# Design review: a minibinder against a MazG-related protein

The target is a MazG-related protein from Bacteria candidate phyla.

Target sequence: MNKQAPREALQWITDILLQHKIPFQITGGLAGIVYGSGRSLNDIDIDVPEDRMQEIVSDVKKYIEFGPERYKDENWDLMVLTLNYKGQSIDLGGTDTTKTFDKNHKQWFLAPCNLSSAQIHDVLGTPLPVVHPKDYIIYKRSLNRTIHGEAIDQIDAVAAENFLRSQ

Starting binder: MTILEEFKEMKKEVKEKTNTLEGLEDAMKIFLDLAKNAKDQIETVLYYRIYSSLLKKYEEMKQ

Folding the sequences together gives this model.
Amino acid sequence: MNKQAPREALQWITDILLQHKIPFQITGGLAGIVYGSGRSLNDIDIDVPEDRMQEIVSDVKKYIEFGPERYKDENWDLMVLTLNYKGQSIDLGGTDTTKTFDKNHKQWFLAPCNLSSAQIHDVLGTPLPVVHPKDYIIYKRSLNRTIHGEAIDQIDAVAAENFLRSQ
Amino acid sequence: MTILEEFKEMKKEVKEKTNTLEGLEDAMKIFLDLAKNAKDQIETVLYYRIYSSLLKKYEEMKQ
């Protein structure tokens, strides 16, 4: 319905990345929405080379909530830069040294992103690079989280599988 | 001039000059080809944005 605030935040951060010529890809729940998940948008998640995050700090400084800094929880071990732009959460995650906990093998794996495989899709009215659906499926099946009783990663993976079948 | 400013000016100019369905179809092909043959992701995205803007104008004109 009214997507103006998320759209503004998305354009703001991605224009900064484009201006600095930093490659990136939309991922997370927003990529799931692009692939047809039907879930509500929460955070804007973007994969960015961690060694390029410092380049944009001065541009985003007043909106930083955390990082750039190494962060680890039960699912990820990665460099993050977390922003809040006028009420919209934006999470920049590293691409090259990220480790994820694979629920199927019950162990940590190095899980680098391949930004060169990203596909351009319409994201909230703006053409942007989005994680390739094949890579997204692998990532989401590996994470396999249930949040508030919903298997959100499985929902996202199914959407991307359906998207691939319709191509 | 920054890369964003350059592409914004290019988008504005091509939109102002293309006011027929045939002209829009031709321009859309050109910018899609430029995006497809761009040498990095940044230019790919920026050319694709021009393509998408032309497509929107084309769809509006077709109604």

All structures here are predicted, and every effect on binding is a computational judgment of the modelled interface rather than a measurement.

## L32K

In terms of predicted binding, L32K leaves the binder about on par with the reference, which is the best design so far and for now the starting one. Position 32 lies on helix 2, where neither leucine nor lysine keeps in contact with the target. The mutation is not kept.

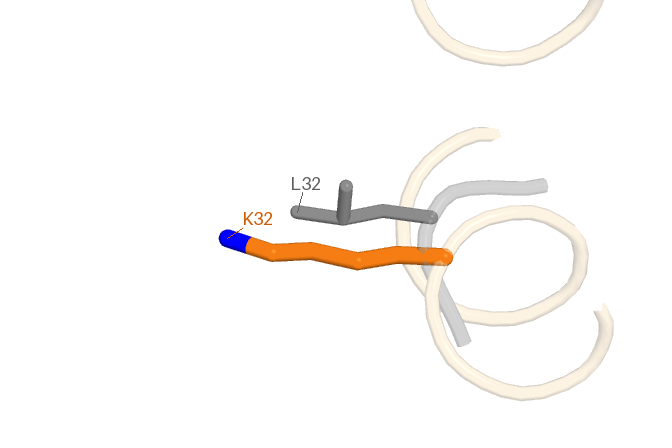
L32K, with the old side chain in gray and the new in orange; target residues, blue in close-ups, are too distant to appear here. In every panel, a dashed line is a polar contact in that particular model; the discussion ignores those that don't recur across predictions.

## I42E and S52F

As a result of I42E and S52F, both on helix 3, predicted affinity falls. Binder I42 rests against target L18 and K21, whereas E42 makes no lasting contact. Binder S52 only grazes target P127, while F52 meets target L18, F24, I120, L128 and P129 in a different binding pose. The ring may draw the binder into a less favorable arrangement, but neither mutation can be blamed alone, and both are dropped.

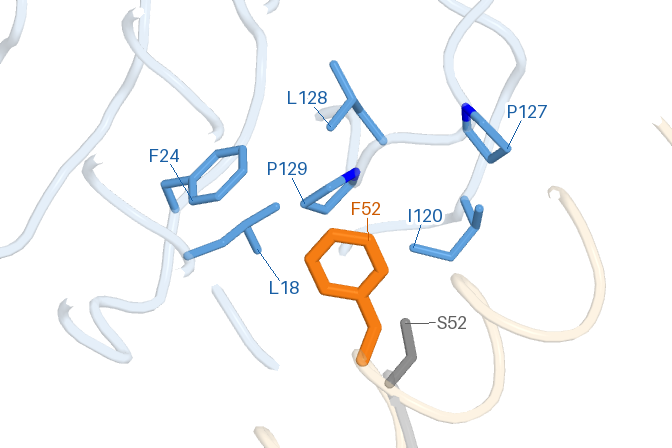
S52F, with the old binder laid onto the new pose, among target L18, F24, I120, P127, L128 and P129.

## Q41R and Y48F

In the Q41R and Y48F variant, predicted recognition of the target is far poorer than in the reference. On helix 3, Q41 lies against target P23 and P129 and hydrogen-bonds to the backbone of target F24, while Y48 covers target I120 and P127. The variant cannot be placed reliably. Arginine may be unable to reproduce that backbone bond, though losing the tyrosine hydroxyl could also matter.

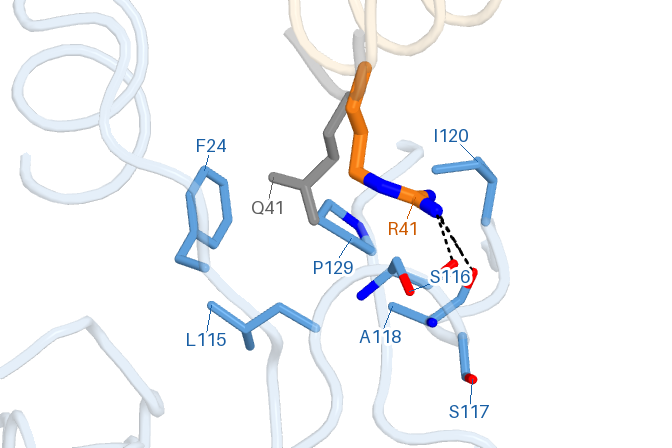
Q41R, shown with target F24, L115, S116, S117, A118, I120 and P129.

## R49E

For binding the target, R49E is expected to make the binder far inferior to the reference. R49, on helix 3, forms a salt bridge with target D15 and leans on target P127. With glutamate, no convincing complex emerges, plausibly because the salt bridge is gone and an acid would now face another acid.

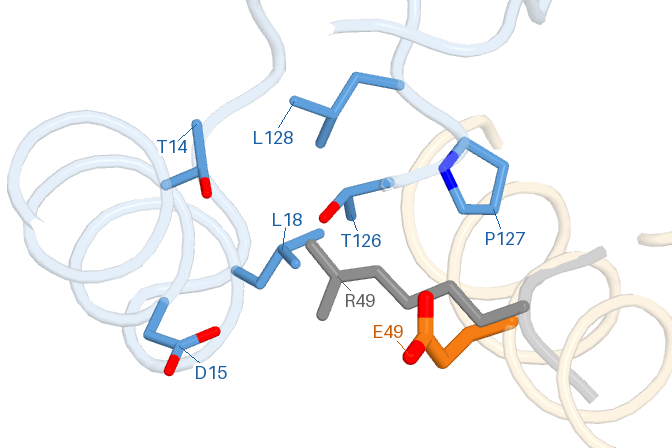
R49E, shown with target T14, D15, L18, T126, P127 and L128.

## R49Y

R49Y causes a large loss of predicted affinity. Tyrosine avoids charge repulsion and could in principle lie against target P127, yet the binder's placement is again uncertain. Together with R49E, this suggests that the positive charge opposite target D15 is what matters, and R49 stays.

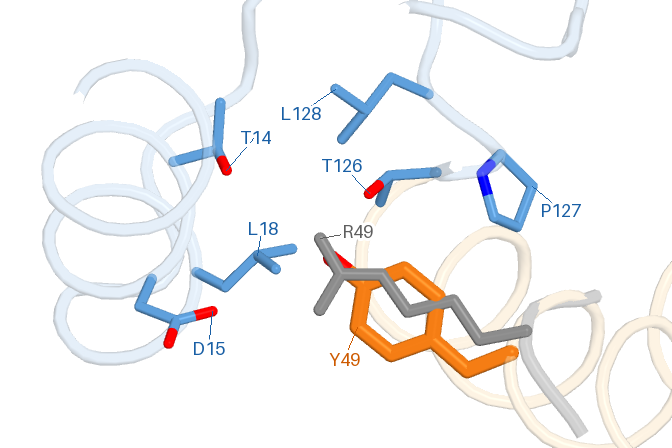
R49Y, shown with target T14, D15, L18, T126, P127 and L128.

## S52L

In the S52L variant, modelled recognition is much poorer than in the reference. The helix 3 serine just brushes target P127, and leucine leaves the binder without a well-defined pose. There may be little room for bulk here, which would also fit the changed pose of the variant containing S52F.

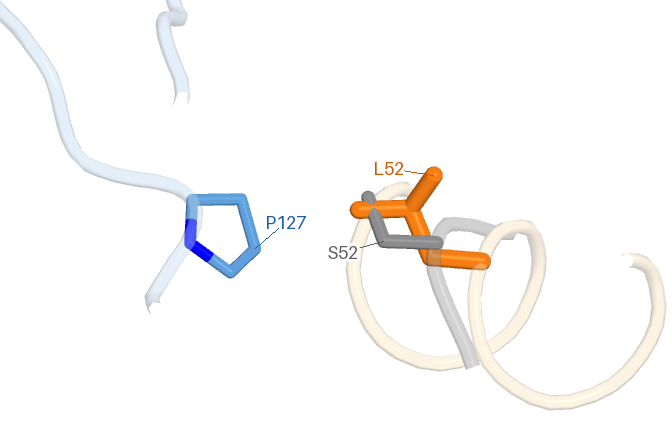
S52L beside target P127.

## L46D

In terms of predicted binding, L46D puts the binder far below the reference. L46, on helix 3, has only marginal contact with target L18, yet aspartate yields no dependable complex. So light a contact hardly explains the loss; a charge may be poorly tolerated beside the hydrophobic interface, or aspartate may weaken the helix.

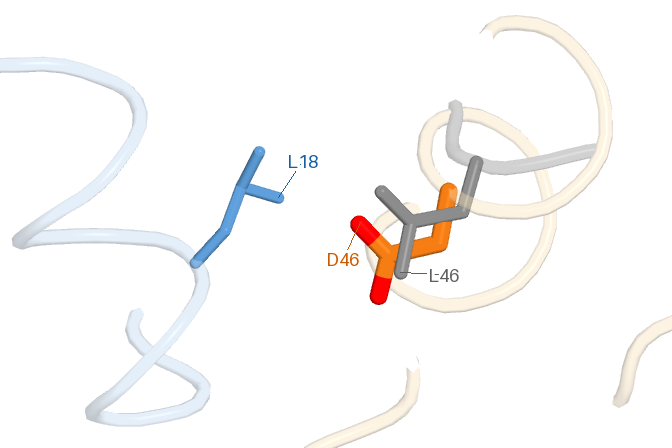
L46D beside target L18.

## Y51E

As a result of Y51E, computed affinity is essentially neither gained nor lost. Although position 51 is on helix 3, neither tyrosine nor glutamate engages the target steadily, which probably explains the tolerance for so different a side chain. The reference keeps Y51.

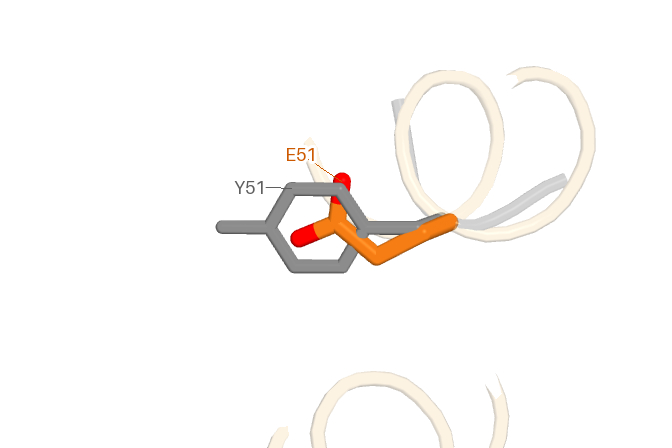
Y51E, with no target residue near enough to be drawn.

## Q41K and T44I

In the Q41K and T44I variant, predicted recognition is far weaker than in the reference. On helix 3, Q41 supplies the hydrogen bond to the target's F24 backbone and T44 touches target I120; with both replaced, the binder has no reliable position. This resembles the earlier variant with a positive charge at 41, but the bulkier isoleucine could contribute too.

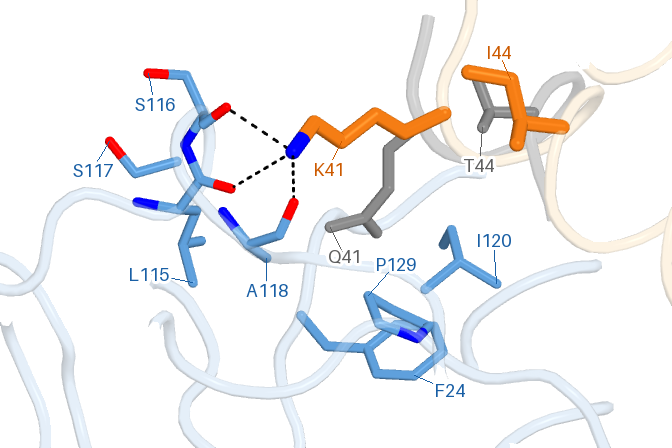
Q41K and T44I, shown with target F24, L115, S116, S117, A118, I120 and P129.

## Y48E and R49V

Y48E and R49V together are predicted to make binding far inferior to that of the reference. They remove the aromatic ring over target I120 and P127 along with the salt bridge to target D15, and no credible pose remains. Given the single mutations at 49, losing arginine could suffice, so the variant says little about Y48 itself.

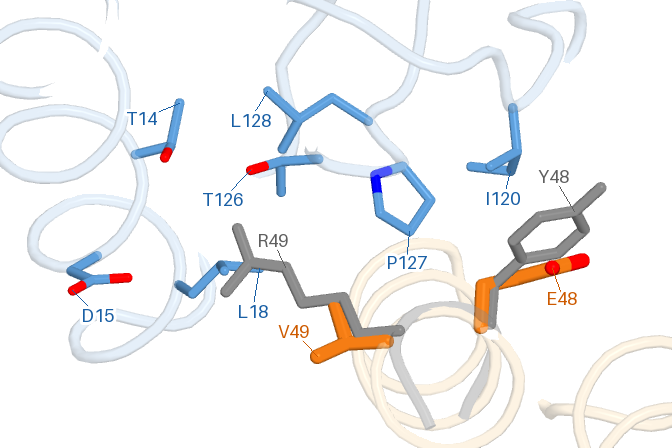
Y48E and R49V, shown with target T14, D15, L18, I120, T126, P127 and L128.

## L4F

With L4F, predicted affinity declines. L4, on helix 1, sits against target D15 and L18. Phenylalanine keeps both and reaches target Q19, but binder T2 loses its own contact with Q19. The larger ring may displace the binder's N-terminus, and leucine is retained.

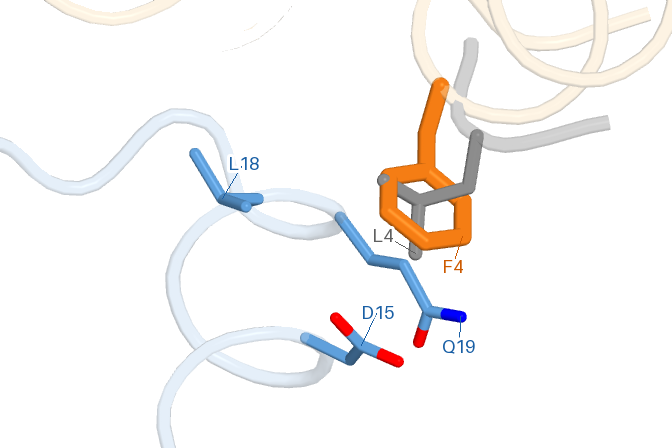
L4F, shown with target D15, L18 and Q19.

## I3E

In the I3E variant, computed recognition is far poorer than in the reference. I3, on helix 1, skims target L18, Q19 and K21. Glutamate settles against K21 and forms a salt bridge with it, while binder T2 again parts from target Q19. An exposed salt bridge often yields little because water competes for both charges, though these contacts do not fully explain so large a drop.

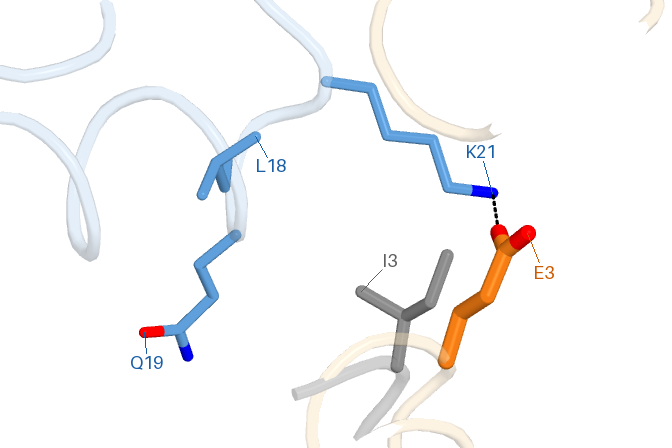
I3E, shown with target L18, Q19 and K21.

## V45M

In terms of modelled binding, V45M leaves the binder far behind the reference. V45 projects from helix 3 between target L18 and P129, and with methionine the complex becomes uncertain. Both side chains are hydrophobic, so the likely issue is shape: compact valine fits where a longer chain may hold the surfaces apart.

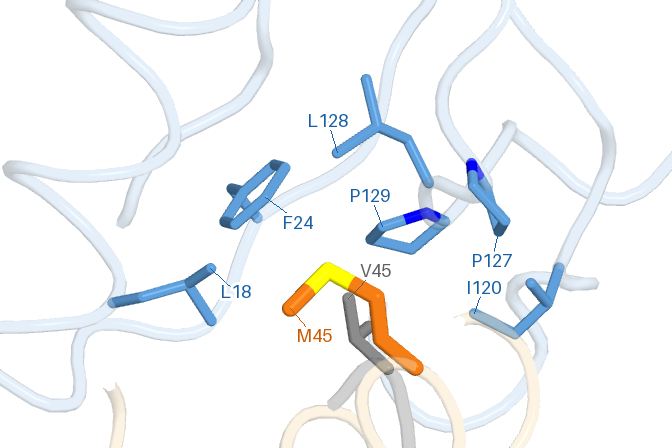
V45M, shown with target L18, F24, I120, P127, L128 and P129.

## G23E and T44S

As a result of G23E and T44S, predicted affinity is gained, and this variant becomes the reference. On helix 3, S44 touches target I120 more lightly than threonine does, and binder V45 now reaches I120, so the smaller side chain may let the helix seat closer. Position 23 on helix 2 has no lasting target contact either way, but replacing glycine could stabilize that helix. Neither mutation is tested alone, so the credit cannot be assigned.

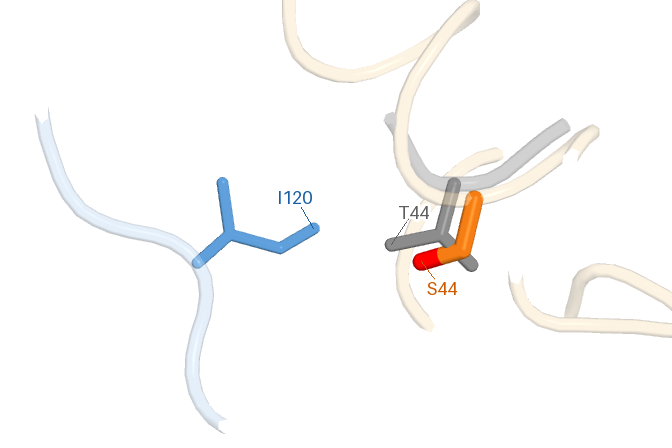
T44S beside target I120.

## L4P and L46V

In the L4P and L46V variant, predicted recognition is far poorer than in the new reference. The leucines flank target L18 from helices 1 and 3, with L46 only just in reach, and without them no trustworthy pose is found. Proline may distort the start of helix 1, and valine favors helices less than leucine does, but their effects cannot be separated. Neither is kept.

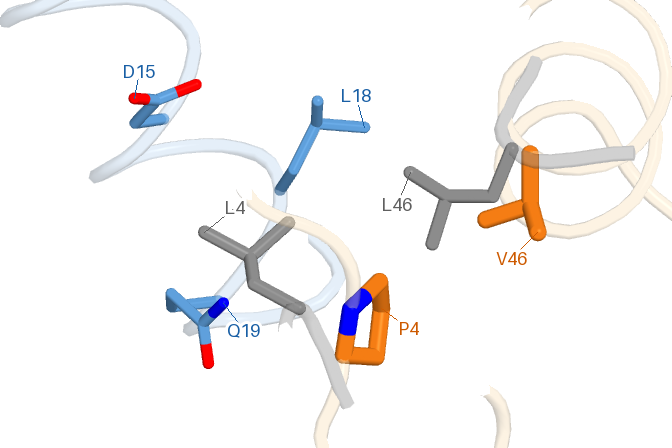
L4P and L46V, shown with target D15, L18 and Q19.

## I42T

In terms of predicted binding, I42T makes the binder superior to the reference, and it is carried forward. On helix 3, threonine lies against target L18 and K21 just as isoleucine does, so the contacts do not explain the gain. It may preserve the branched shape while offering a more polar surface beside the lysine, whereas glutamate in the earlier paired variant does not hold these contacts.

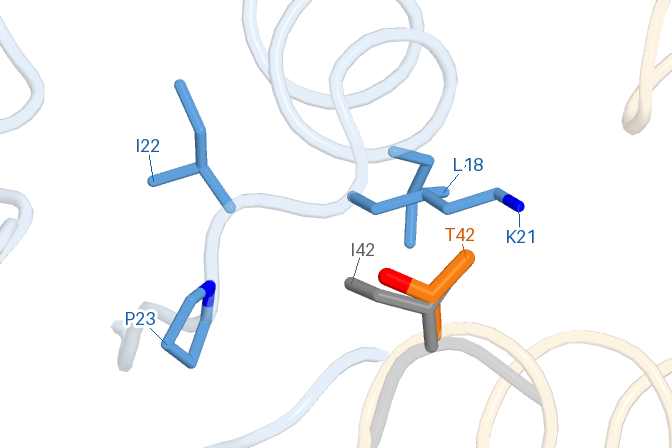
I42T, shown with target L18, K21, I22 and P23.

## Final design

The best design overall carries G23E, I42T and T44S. It is predicted to bind far better than the starting binder, and its interface is modelled with confidence.

Final sequence: MTILEEFKEMKKEVKEKTNTLEELEDAMKIFLDLAKNAKDQTESVLYYRIYSSLLKKYEEMKQ

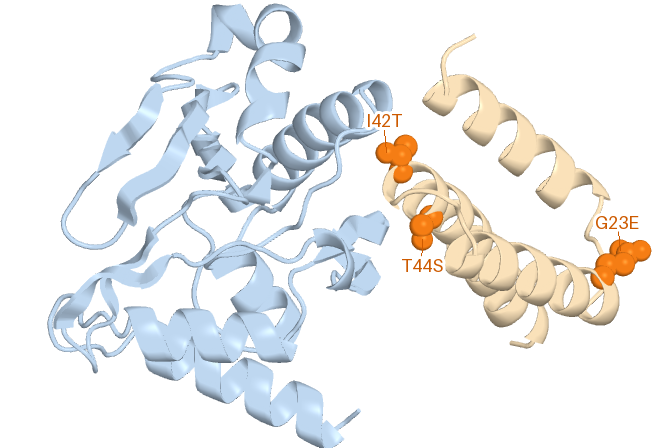
The final complex, with the target in pale blue, the binder in pale orange and the side chains changed by G23E, I42T and T44S as orange spheres.

## What this target wants from a binder

The predictions favor helix 3 lying across the hydrophobic patch of target L18, I120, P127 and P129, with compact V45 at the center and aromatic Y48 beside it. Polar anchors flank them: binder Q41 bonds to the backbone of target F24, and binder R49 pairs with target D15 and, in the final design, bonds to the backbone of target P127. Single mutations support V45 and R49, while the case for Q41 and Y48 rests on contacts and paired mutations.

At the rim, the predictions favor modest side chains: threonine at binder position 42, serine at 52, and serine at 44 in combination with E23. Binder T2 and I3 meet target Q19, and binder L4 meets target D15.

They disfavor removing the binder's positive charge at 49, adding length or bulk at 4, 45 or 52, and placing an acid at 3 or 46. A positive charge at 41 and proline at 4 are also suspect. Binder positions 32 and 51 accept the charged residues tried, with no clear change in predicted binding.